# Fitting a minibinder to a nematode SCP domain

A histidine juts from a loop of the target, where it meets both strands of an 81-residue minibinder. It belongs to an SCP domain-containing protein from the rice root-knot nematode, Meloidogyne graminicola.

Target sequence: MNIKQIKYDKNVEMSAANWASKCTISHSGGKNGENLFMSSSQNLNKTAALIQACNSWWSECKAKGLQSSLILDRNEFNKGIGHCTQMAWATTTNIGCAVQRCSKSTWKTYLICQYSPPGNYLGQTIYKKGKTMFWM

Starting binder: QIDPAMLFLARLLRAMGEDFRKELEEAEEEPDEEEEVEIMTLSADSNGNVTVTTRRVRVSPKSDLRMARKALEEVEKEEEE

A model of the two together, with the target as the first chain:
Amino acid sequence: MNIKQIKYDKNVEMSAANWASKCTISHSGGKNGENLFMSSSQNLNKTAALIQACNSWWSECKAKGLQSSLILDRNEFNKGIGHCTQMAWATTTNIGCAVQRCSKSTWKTYLICQYSPPGNYLGQTIYKKGKTMFWM
Amino acid sequence: QIDPAMLFLARLLRAMGEDFRKELEEAEEEPDEEEEVEIMTLSADSNGNVTVTTRRVRVSPKSDLRMARKALEEVEKEEEE
Repeated sequence: MNIKQIKYDKNVEMSAANWASKCTISHSGGKNGENLFMSSSQNLNKTAALIQACNSWWSECKAKGLQSSLILDRNEFNKGIGHCTQMAWATTTNIGCAVQRCSKSTWKTYLICQYSPPGNYLGQTIYKKGKTMFWM
Repeated sequence: QIDPAMLFLARLLRAMGEDFRKELEEAEEEPDEEEEVEIMTLSADSNGNVTVTTRRVRVSPKSDLRMARKALEEVEKEEEE
């Protein structure tokens, strides 16, 4: 019955942009959930980067599926689905993303999306059956 | 039915600004050339355990942008209903 709506949040975007500007291969360690995508392509435009990131992240669920309980336990997370589970995380209400060029790095294009509140709590349910994905 | 990744993308494109949309519109005038690139993605759980994946993929930037445009059209059509 409840339809999740997620808001694009300029403050979360700023947080993602601040971290992306450091061109560091690591999670920020902050309070937001975070999906990272990096490409070695020298000519990747920012919209293409966003497309490739979303495809790469969601491909985890397409290839490996979610267990029927929808609980993100350690075995489930170890399947390598942490990007798509954050994308689908029902209690996350805000998202913001940034694209950064990192010319001195092997990874020329960084794309970061941050999520608030964070998802991927082990032992918790990703979303409840019978409810739509957060952007549907 | 729209692929969930493309629905997610379409909502981001509507929210992030006109310059993303302009790139999408302008891509139709470029040749469709495939490229091999390396990508790295990182994910973390609530305890800070990180999974890192590095892959080599063939990408077609123009084909990708075409799919994004189709997804935007579908999202706009659904909102009119």

The binder's first strand pairs with the target's backbone from Leu36 to Ser40 and passes that histidine, His27. Its first helix lies against a largely nonpolar surface, while its second and third helices meet the target around Thr47 and Ile51. All structures and outcomes here come from a predictive model, with nothing measured at the bench. Each design mutates the incumbent, meaning the best binder so far.

## The first helix and the paired strand

What does Ala5Leu/Leu42Met do? Binder Ala5, in the first helix, touches target Trp58, while binder Leu42, in the first strand, lies against target Ser26, His27, Leu36 and Met38. The design ranks better and becomes the incumbent. Leu5 also reaches target Cys54, and Met42 adds target Ile25 while keeping its backbone hydrogen bonds. Longer nonpolar side chains probably fill spare room, though neither mutation can be credited alone.

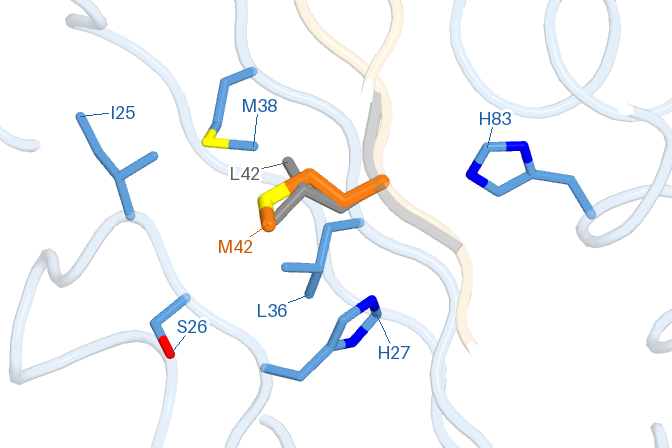
Leu42Met near target Ile25, His27 and Met38, with the old side chain gray, the new one orange and target residues blue. Each close-up shows one of several predicted models, with close polar atoms joined by dashes; the discussion ignores those that don't recur across predictions.

How about Glu23Leu/Ile39Gln/Met40Ala? The second helix's Glu23 hydrogen-bonds to target Lys46 and Thr47; on the binder's strand, Ile39 touches target Phe37 and Ser39, and Met40 touches target Met38 and Trp107. The calculation disfavors this set. Gln39 finds a hydrogen bond to target Gln52 and Ala40 keeps its partners, but Leu23 loses the glutamate's hydrogen bonds, plausibly part of the cost.

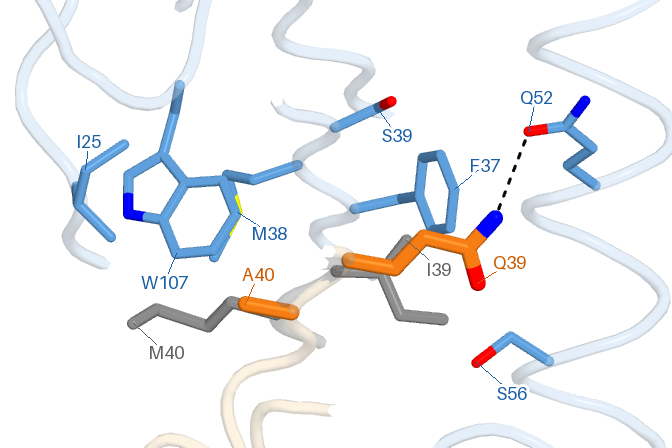
Met40Ala and Ile39Gln with target Phe37, Met38, Gln52 and Trp107.

Where would Phe8Leu/Ala15Asp/Thr41Ile land? In the first helix, Phe8 nestles among target Cys54, Met87, Ile95 and Trp135, and Ala15 meets target Tyr8 and Lys10. The strand's Thr41 touches target Phe37 and Trp57. The design ranks worse. Asp15 keeps its contacts and Ile41 adds target Ser56 and His83, but Leu8 now touches target Met1 and Ile3 instead. Vacating the ring's hydrophobic pocket may outweigh the gains.

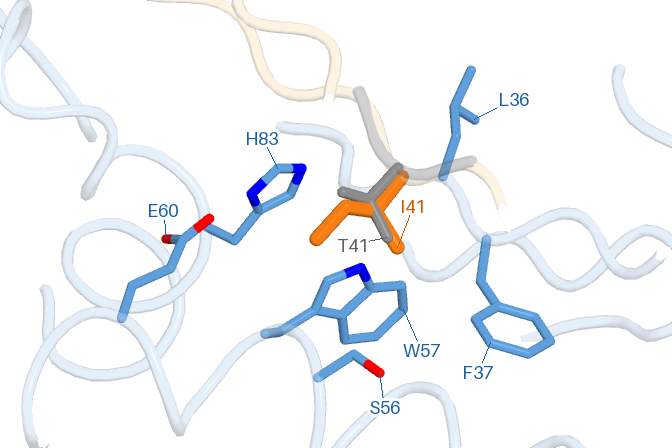
Thr41Ile with target Phe37, Ser56, Trp57 and His83.

And Ala44Asp alone, where the binder's alanine rests against target His27 and bonds through its backbone to target Asn120? By the model, this design is less likely to bind. Both contacts persist, although distant binder Glu23 loses a hydrogen bond to target Thr47. One possible cause is repulsion between the new carboxylate and nearby target Glu34.

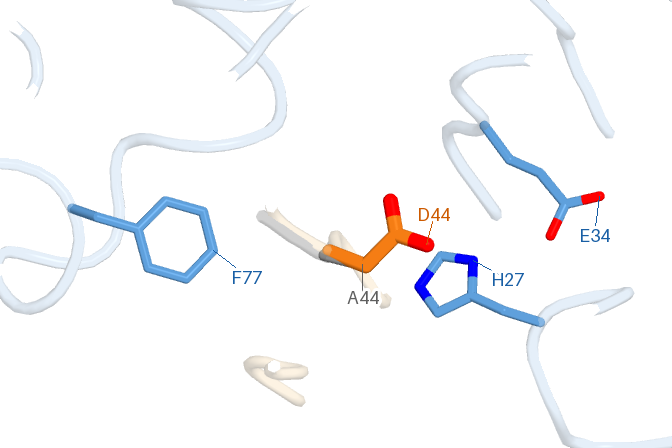
Ala44Asp with target His27, Glu34 and Phe77.

## The flanking helices and the ends of the strand

What follows from Leu65Glu, in the third helix, where the leucine touches target Asn45 and Thr47? It is predicted to be tolerated, without displacing the incumbent. Glu65 only grazes target Asn45, and binder Val59 picks up target Leu44. The position is probably exposed enough for a charge to stay hydrated.

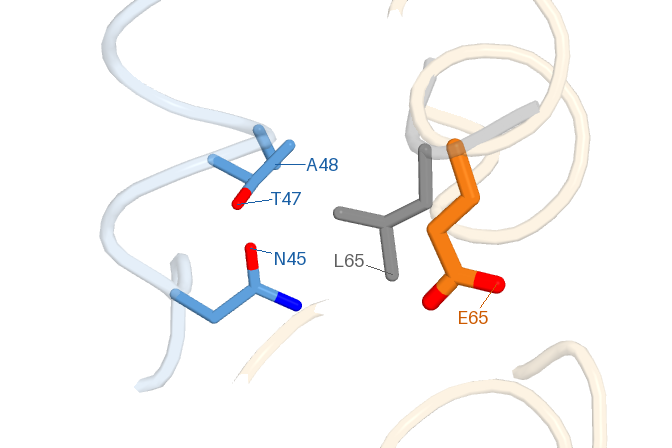
Leu65Glu with target Asn45, Thr47 and Ala48.

How does Asp45Glu fare, given that the aspartate ends the first strand against target Phe77 and Leu122? It ranks far worse. Glu45 makes no lasting contact, and neighboring binder Ser46 loses a hydrogen bond to the backbone of target Asn120. Since the charge is unchanged, the likely problem is length: even one extra methylene can spoil a close fit.

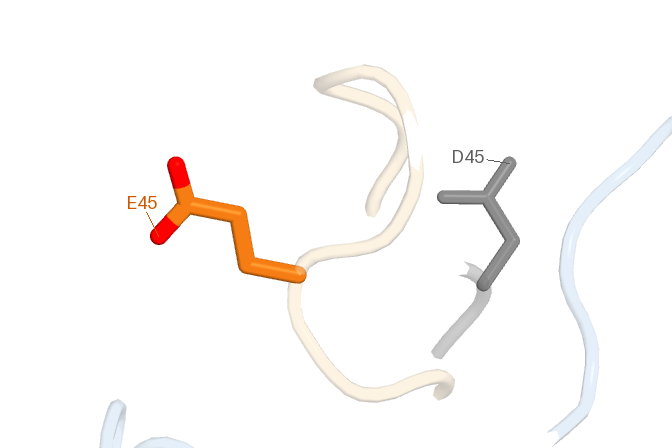
Asp45Glu, with the old binder laid onto the new pose and no target residue near enough to draw.

What should we expect of Asp19Glu/Phe20Gly in the second helix? Asp19 forms a salt bridge with target Lys46, and Phe20 leans on target Lys46 and Thr47. The pair is predicted to be severely damaging. Both new residues merely brush the target, and the first helix loses contacts too. Glycine may loosen the second helix, and the longer acid may misplace its charge, but these effects cannot be separated.

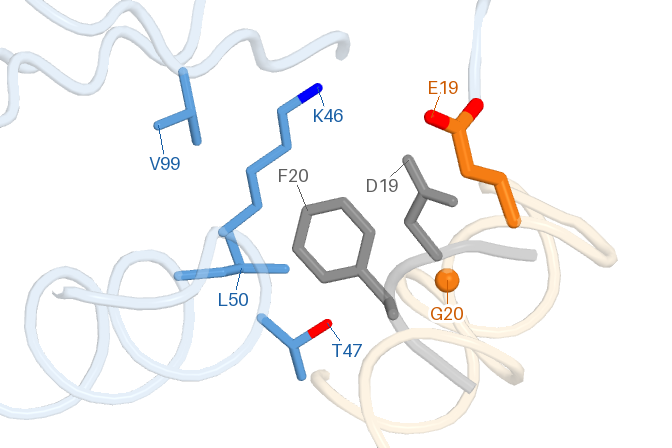
Phe20Gly and Asp19Glu with target Lys46, Thr47, Leu50 and Val99.

Now take Glu35Pro/Glu38Asn/Ile39Ala, early in the first strand: which way does it go? Glu35 hydrogen-bonds to target Ser41, Glu38 meets target Ser40 and Trp107, and Ile39 touches target Phe37 and Ser39. The calculation strongly disfavors it. Asn38 preserves its contacts, but Pro35 disengages and Ala39 loses target Ser39. Proline, lacking an amide hydrogen, suits strands poorly and may compound the thinner packing.

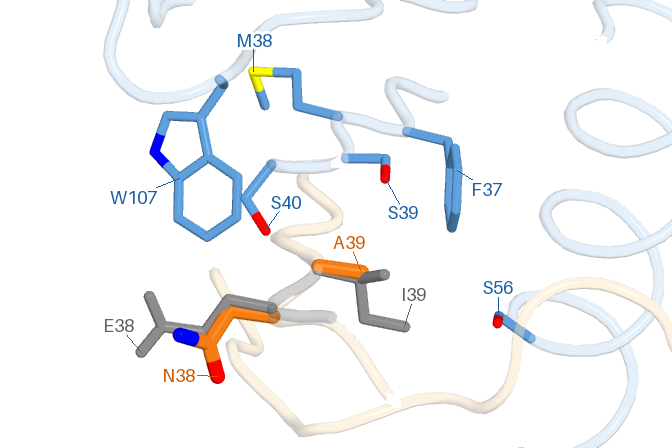
Glu38Asn and Ile39Ala with target Phe37, Ser39, Ser40 and Trp107.

What of Ala44Lys/Asn47Glu/Pro61Arg? Ala44 sits against target His27, the loop's Asn47 skims target Leu122, and the third helix's Pro61 skims target Asn45 and Ala48. The set is predicted to be advantageous and is carried forward. Lys44 reaches target Gly33 and hydrogen-bonds to the backbone of target Asn32, Glu47 forms a salt bridge with target Arg74, and Arg61 hardly engages. The new polar pairings probably help, though none is tested alone.

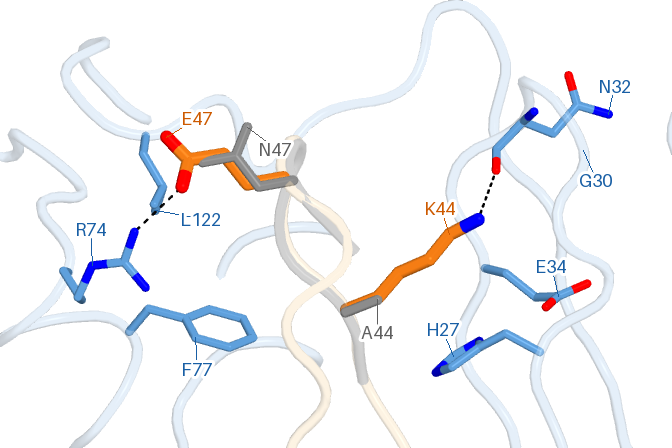
Ala44Lys and Asn47Glu with target His27, Asn32, Arg74 and Leu122.

## Side chains along the strands and helices

How does the model judge Ser43His, at a first-strand serine tucked against target Gly82 and His83? It ranks worse. His43 gains hydrogen bonds to target residues including Glu34, Asn35 and Asn120, but binder Met42 loses target Ser26, and binder Lys44 loses target Asn32 and Gly33. The ring seems to win its contacts by disturbing its neighbors.

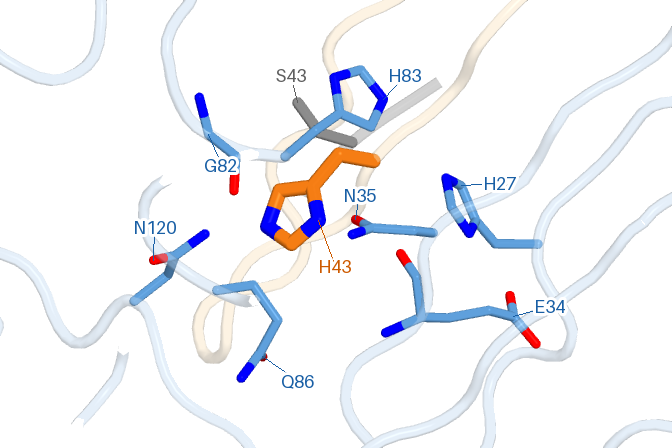
Ser43His with target Glu34, Asn35, Gly82, His83 and Asn120.

What happens with Leu5Pro/Val37Lys/Asp45Phe? Leu5 touches target Cys54 and Trp58, the strand's Val37 touches target Ser41, and Asp45 touches target Phe77 and Leu122. This design is far less likely to bind, by the model, which cannot place it reliably, so its contacts are unknown. Proline in the helix and a bulky ring at binder position 45 are both suspects.

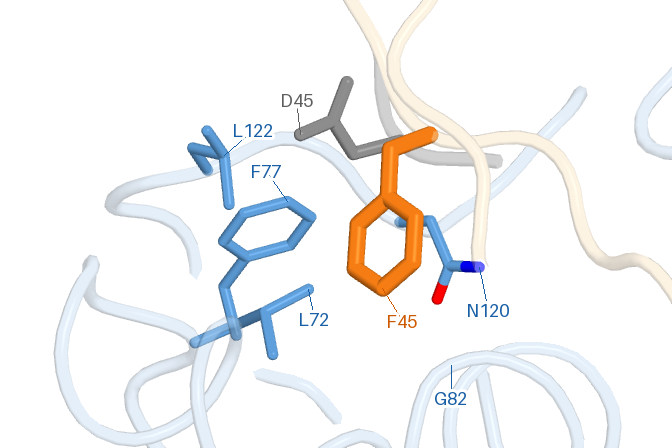
Asp45Phe with target Phe77, Asn120 and Leu122.

Where does Leu9Tyr/Asp19Asn/Met40Phe fall? The first helix's Leu9 lies against target Leu50, Ile51 and Cys54, Asp19 now only brushes target Lys46, and Met40 covers target Ile25, Met38 and Trp107. It ranks far worse. Tyr9 gives up target Leu50 and hydrogen-bonds to target Ile51 and Asn55, Asn19 loses touch, and Phe40 keeps the same partners. Rigid rings may fit less well than aliphatic chains, and the lost charge may also matter.

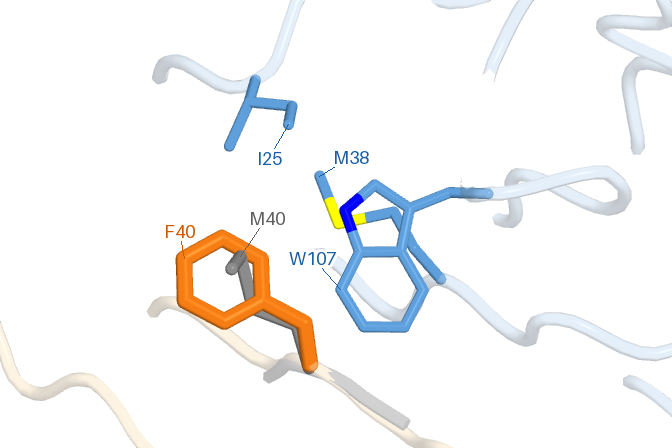
Met40Phe with target Ile25, Met38 and Trp107.

And Leu13Tyr/Val50His, where the first helix's Leu13 touches target Leu50 and the second strand's Val50 touches target His27? The pair is strongly disfavored by the calculation. Both contacts survive and Tyr13 adds target Ile51, yet binder Phe8 loses target Ile95 and binder Leu12 loses target Cys97. The tyrosine may nudge the helix out of its seat, though the histidine could share the blame.

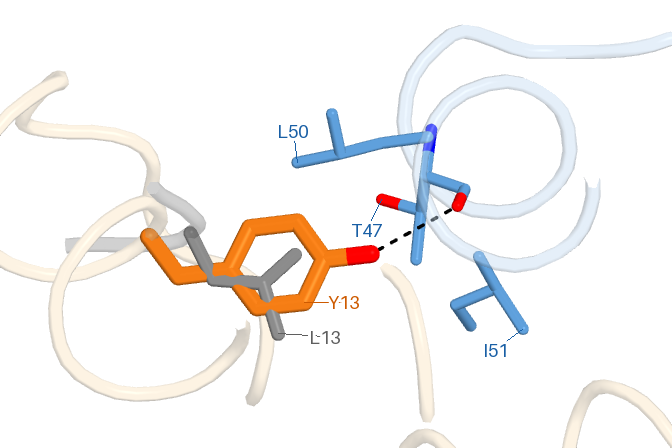
Leu13Tyr with target Thr47, Leu50 and Ile51.

What comes of Leu5Ile/Met40Tyr/Val59Ala? Leu5 meets target Cys54 and Trp58, Met40 meets target Ile25, Met38 and Trp107, and the second strand's Val59 meets target Gln52. The set is predicted to be damaging. Ile5 keeps its partners, but Tyr40 loses target Ile25 and Ala59 scarcely reaches target Gln52. Small packing losses perhaps add up.

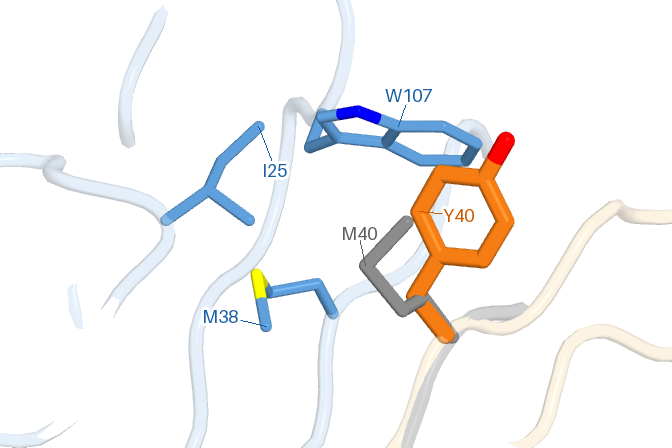
Met40Tyr with target Ile25, Met38 and Trp107.

## The rim of the interface

What does Phe20Val do on its own, replacing the ring that leans on target Lys46 and Thr47? The calculation favors it, and it becomes the incumbent. Val20 only grazes target Thr47, while binder Asp19 settles against target Lys46. The contacts do not clearly explain the gain. Still, the ring appears dispensable, so its loss alone is unlikely to explain the earlier result with Asp19Glu/Phe20Gly.

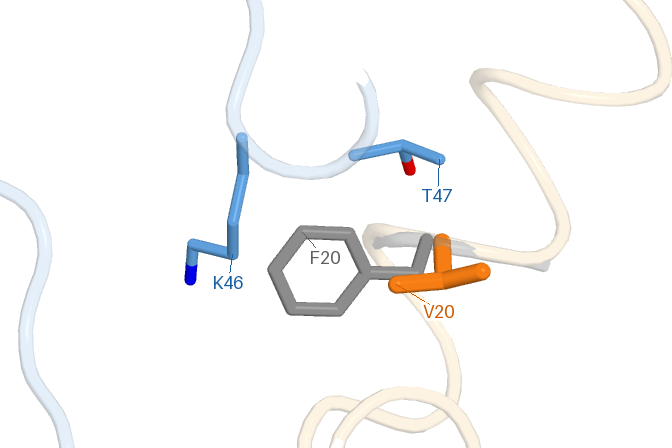
Phe20Val with target Lys46 and Thr47.

How about Arg11Lys/Met67Glu? The first helix's Arg11 hydrogen-bonds to the backbone of target Lys4, and the third helix's Met67 touches target Ile51 and Asn55. The design ranks about the same, so the incumbent stays. Lys11 bonds to the backbone of target Ile6 instead, while Glu67 retains target Ile51 and hydrogen-bonds to target Asn55. These look like even trades.

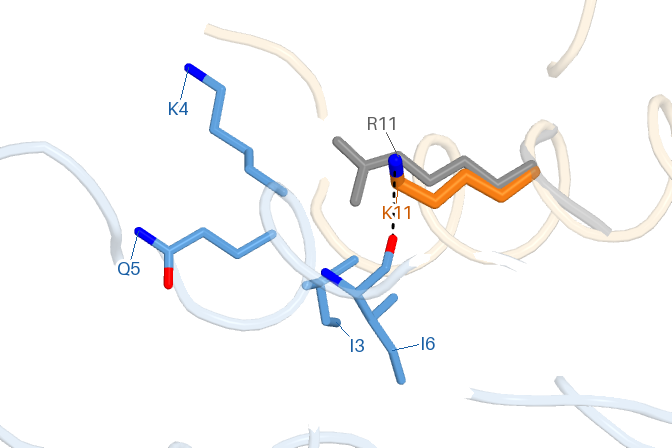
Arg11Lys with target Ile3, Lys4, Gln5 and Ile6.

Which way does Leu65Asn/Arg69Leu go in the third helix? Leu65 now touches target Thr47 and Ala48, whereas Arg69 has no regular partner on the target. By the model, binding becomes less likely. Asn65 just skims target Thr47, Leu69 stays unengaged, and binder Asp19 loses its packing against target Lys46. Because glutamate is tolerated at position 65 with little contact, the cause may be asparagine's weak helix propensity or the change at 69.

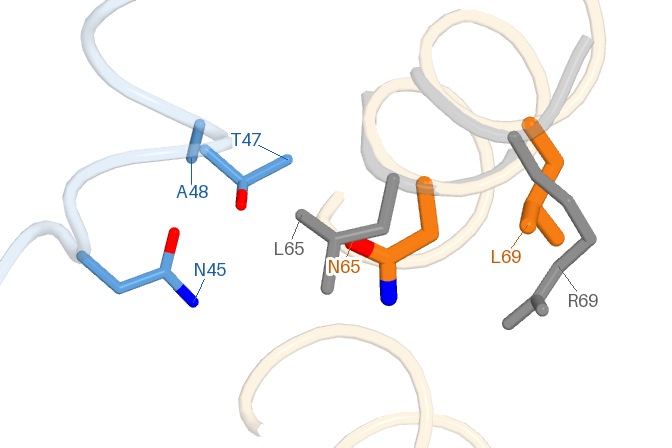
Leu65Asn and Arg69Leu with target Asn45, Thr47 and Ala48.

What about Leu7Tyr/Thr51Arg, where the first helix's Leu7 touches target Ile3 and the second strand's Thr51 touches target Phe77? The pair is predicted to be tolerated, with no real gain, and is not kept. Tyr7 shifts to target Lys4, and Arg51 extends to target Asn78 and Gly80, hydrogen-bonding to the former's backbone. Such peripheral contacts may only just repay the cost of ordering a long side chain.

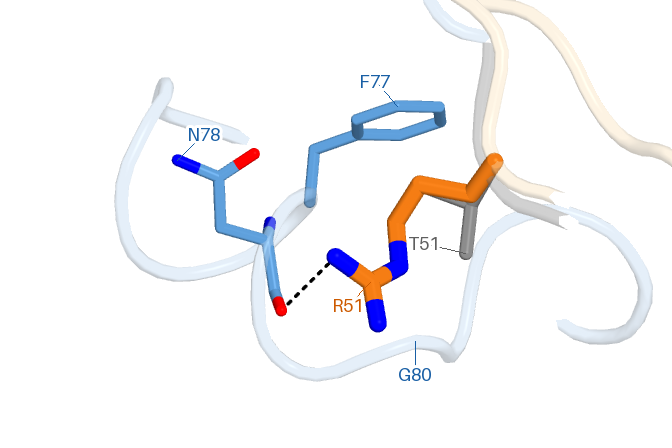
Thr51Arg with target Phe77, Asn78 and Gly80.

## The whole interface

The best design carries Ala5Leu/Phe20Val/Leu42Met/Ala44Lys/Asn47Glu/Pro61Arg. It ranks far better than the start, and its interface is predicted with confidence.

Final binder: QIDPLMLFLARLLRAMGEDVRKELEEAEEEPDEEEEVEIMTMSKDSEGNVTVTTRRVRVSRKSDLRMARKALEEVEKEEEE

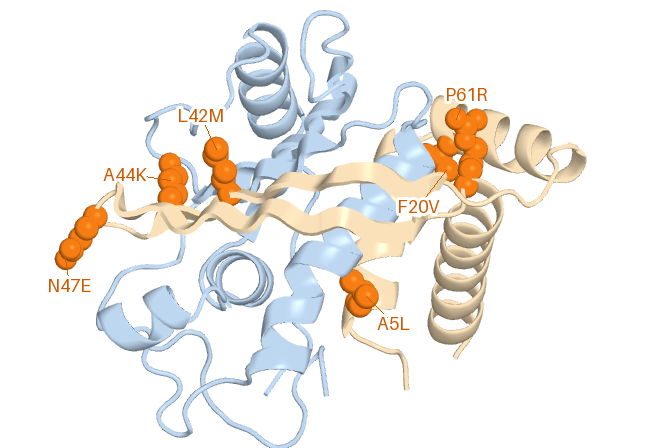
The final complex, with the target pale blue, the binder pale orange and side chains that differ from the start as orange spheres.

So what does this target want? The predictions favor a strand whose positions 38, 40 and 42 pair with the backbone of target Ser40, Met38 and Leu36, with flexible methionines at binder positions 40 and 42. Further along the binder, they favor a small serine at 43, lysine over aspartate at 44, a short aspartate at 45, and glutamate at 47 facing target Arg74.

On the binder's first helix they favor a nonpolar face, with Phe8 beside target Met87 and Ile95 and leucines at 5, 9, 12 and 13. The second helix does best with Asp19 and Glu23 facing target Lys46 and Thr47, and with valine at 20. Many of these preferences rest on grouped mutations, and Leu12 is never varied.

The clearest things to avoid, each tested alone, are glutamate at binder position 45, histidine at 43 and aspartate at 44. Less directly, the predictions argue against proline or glycine in the contacting helices and strand, and against aromatic rings at binder positions 9, 13 and 40, even where they add contacts.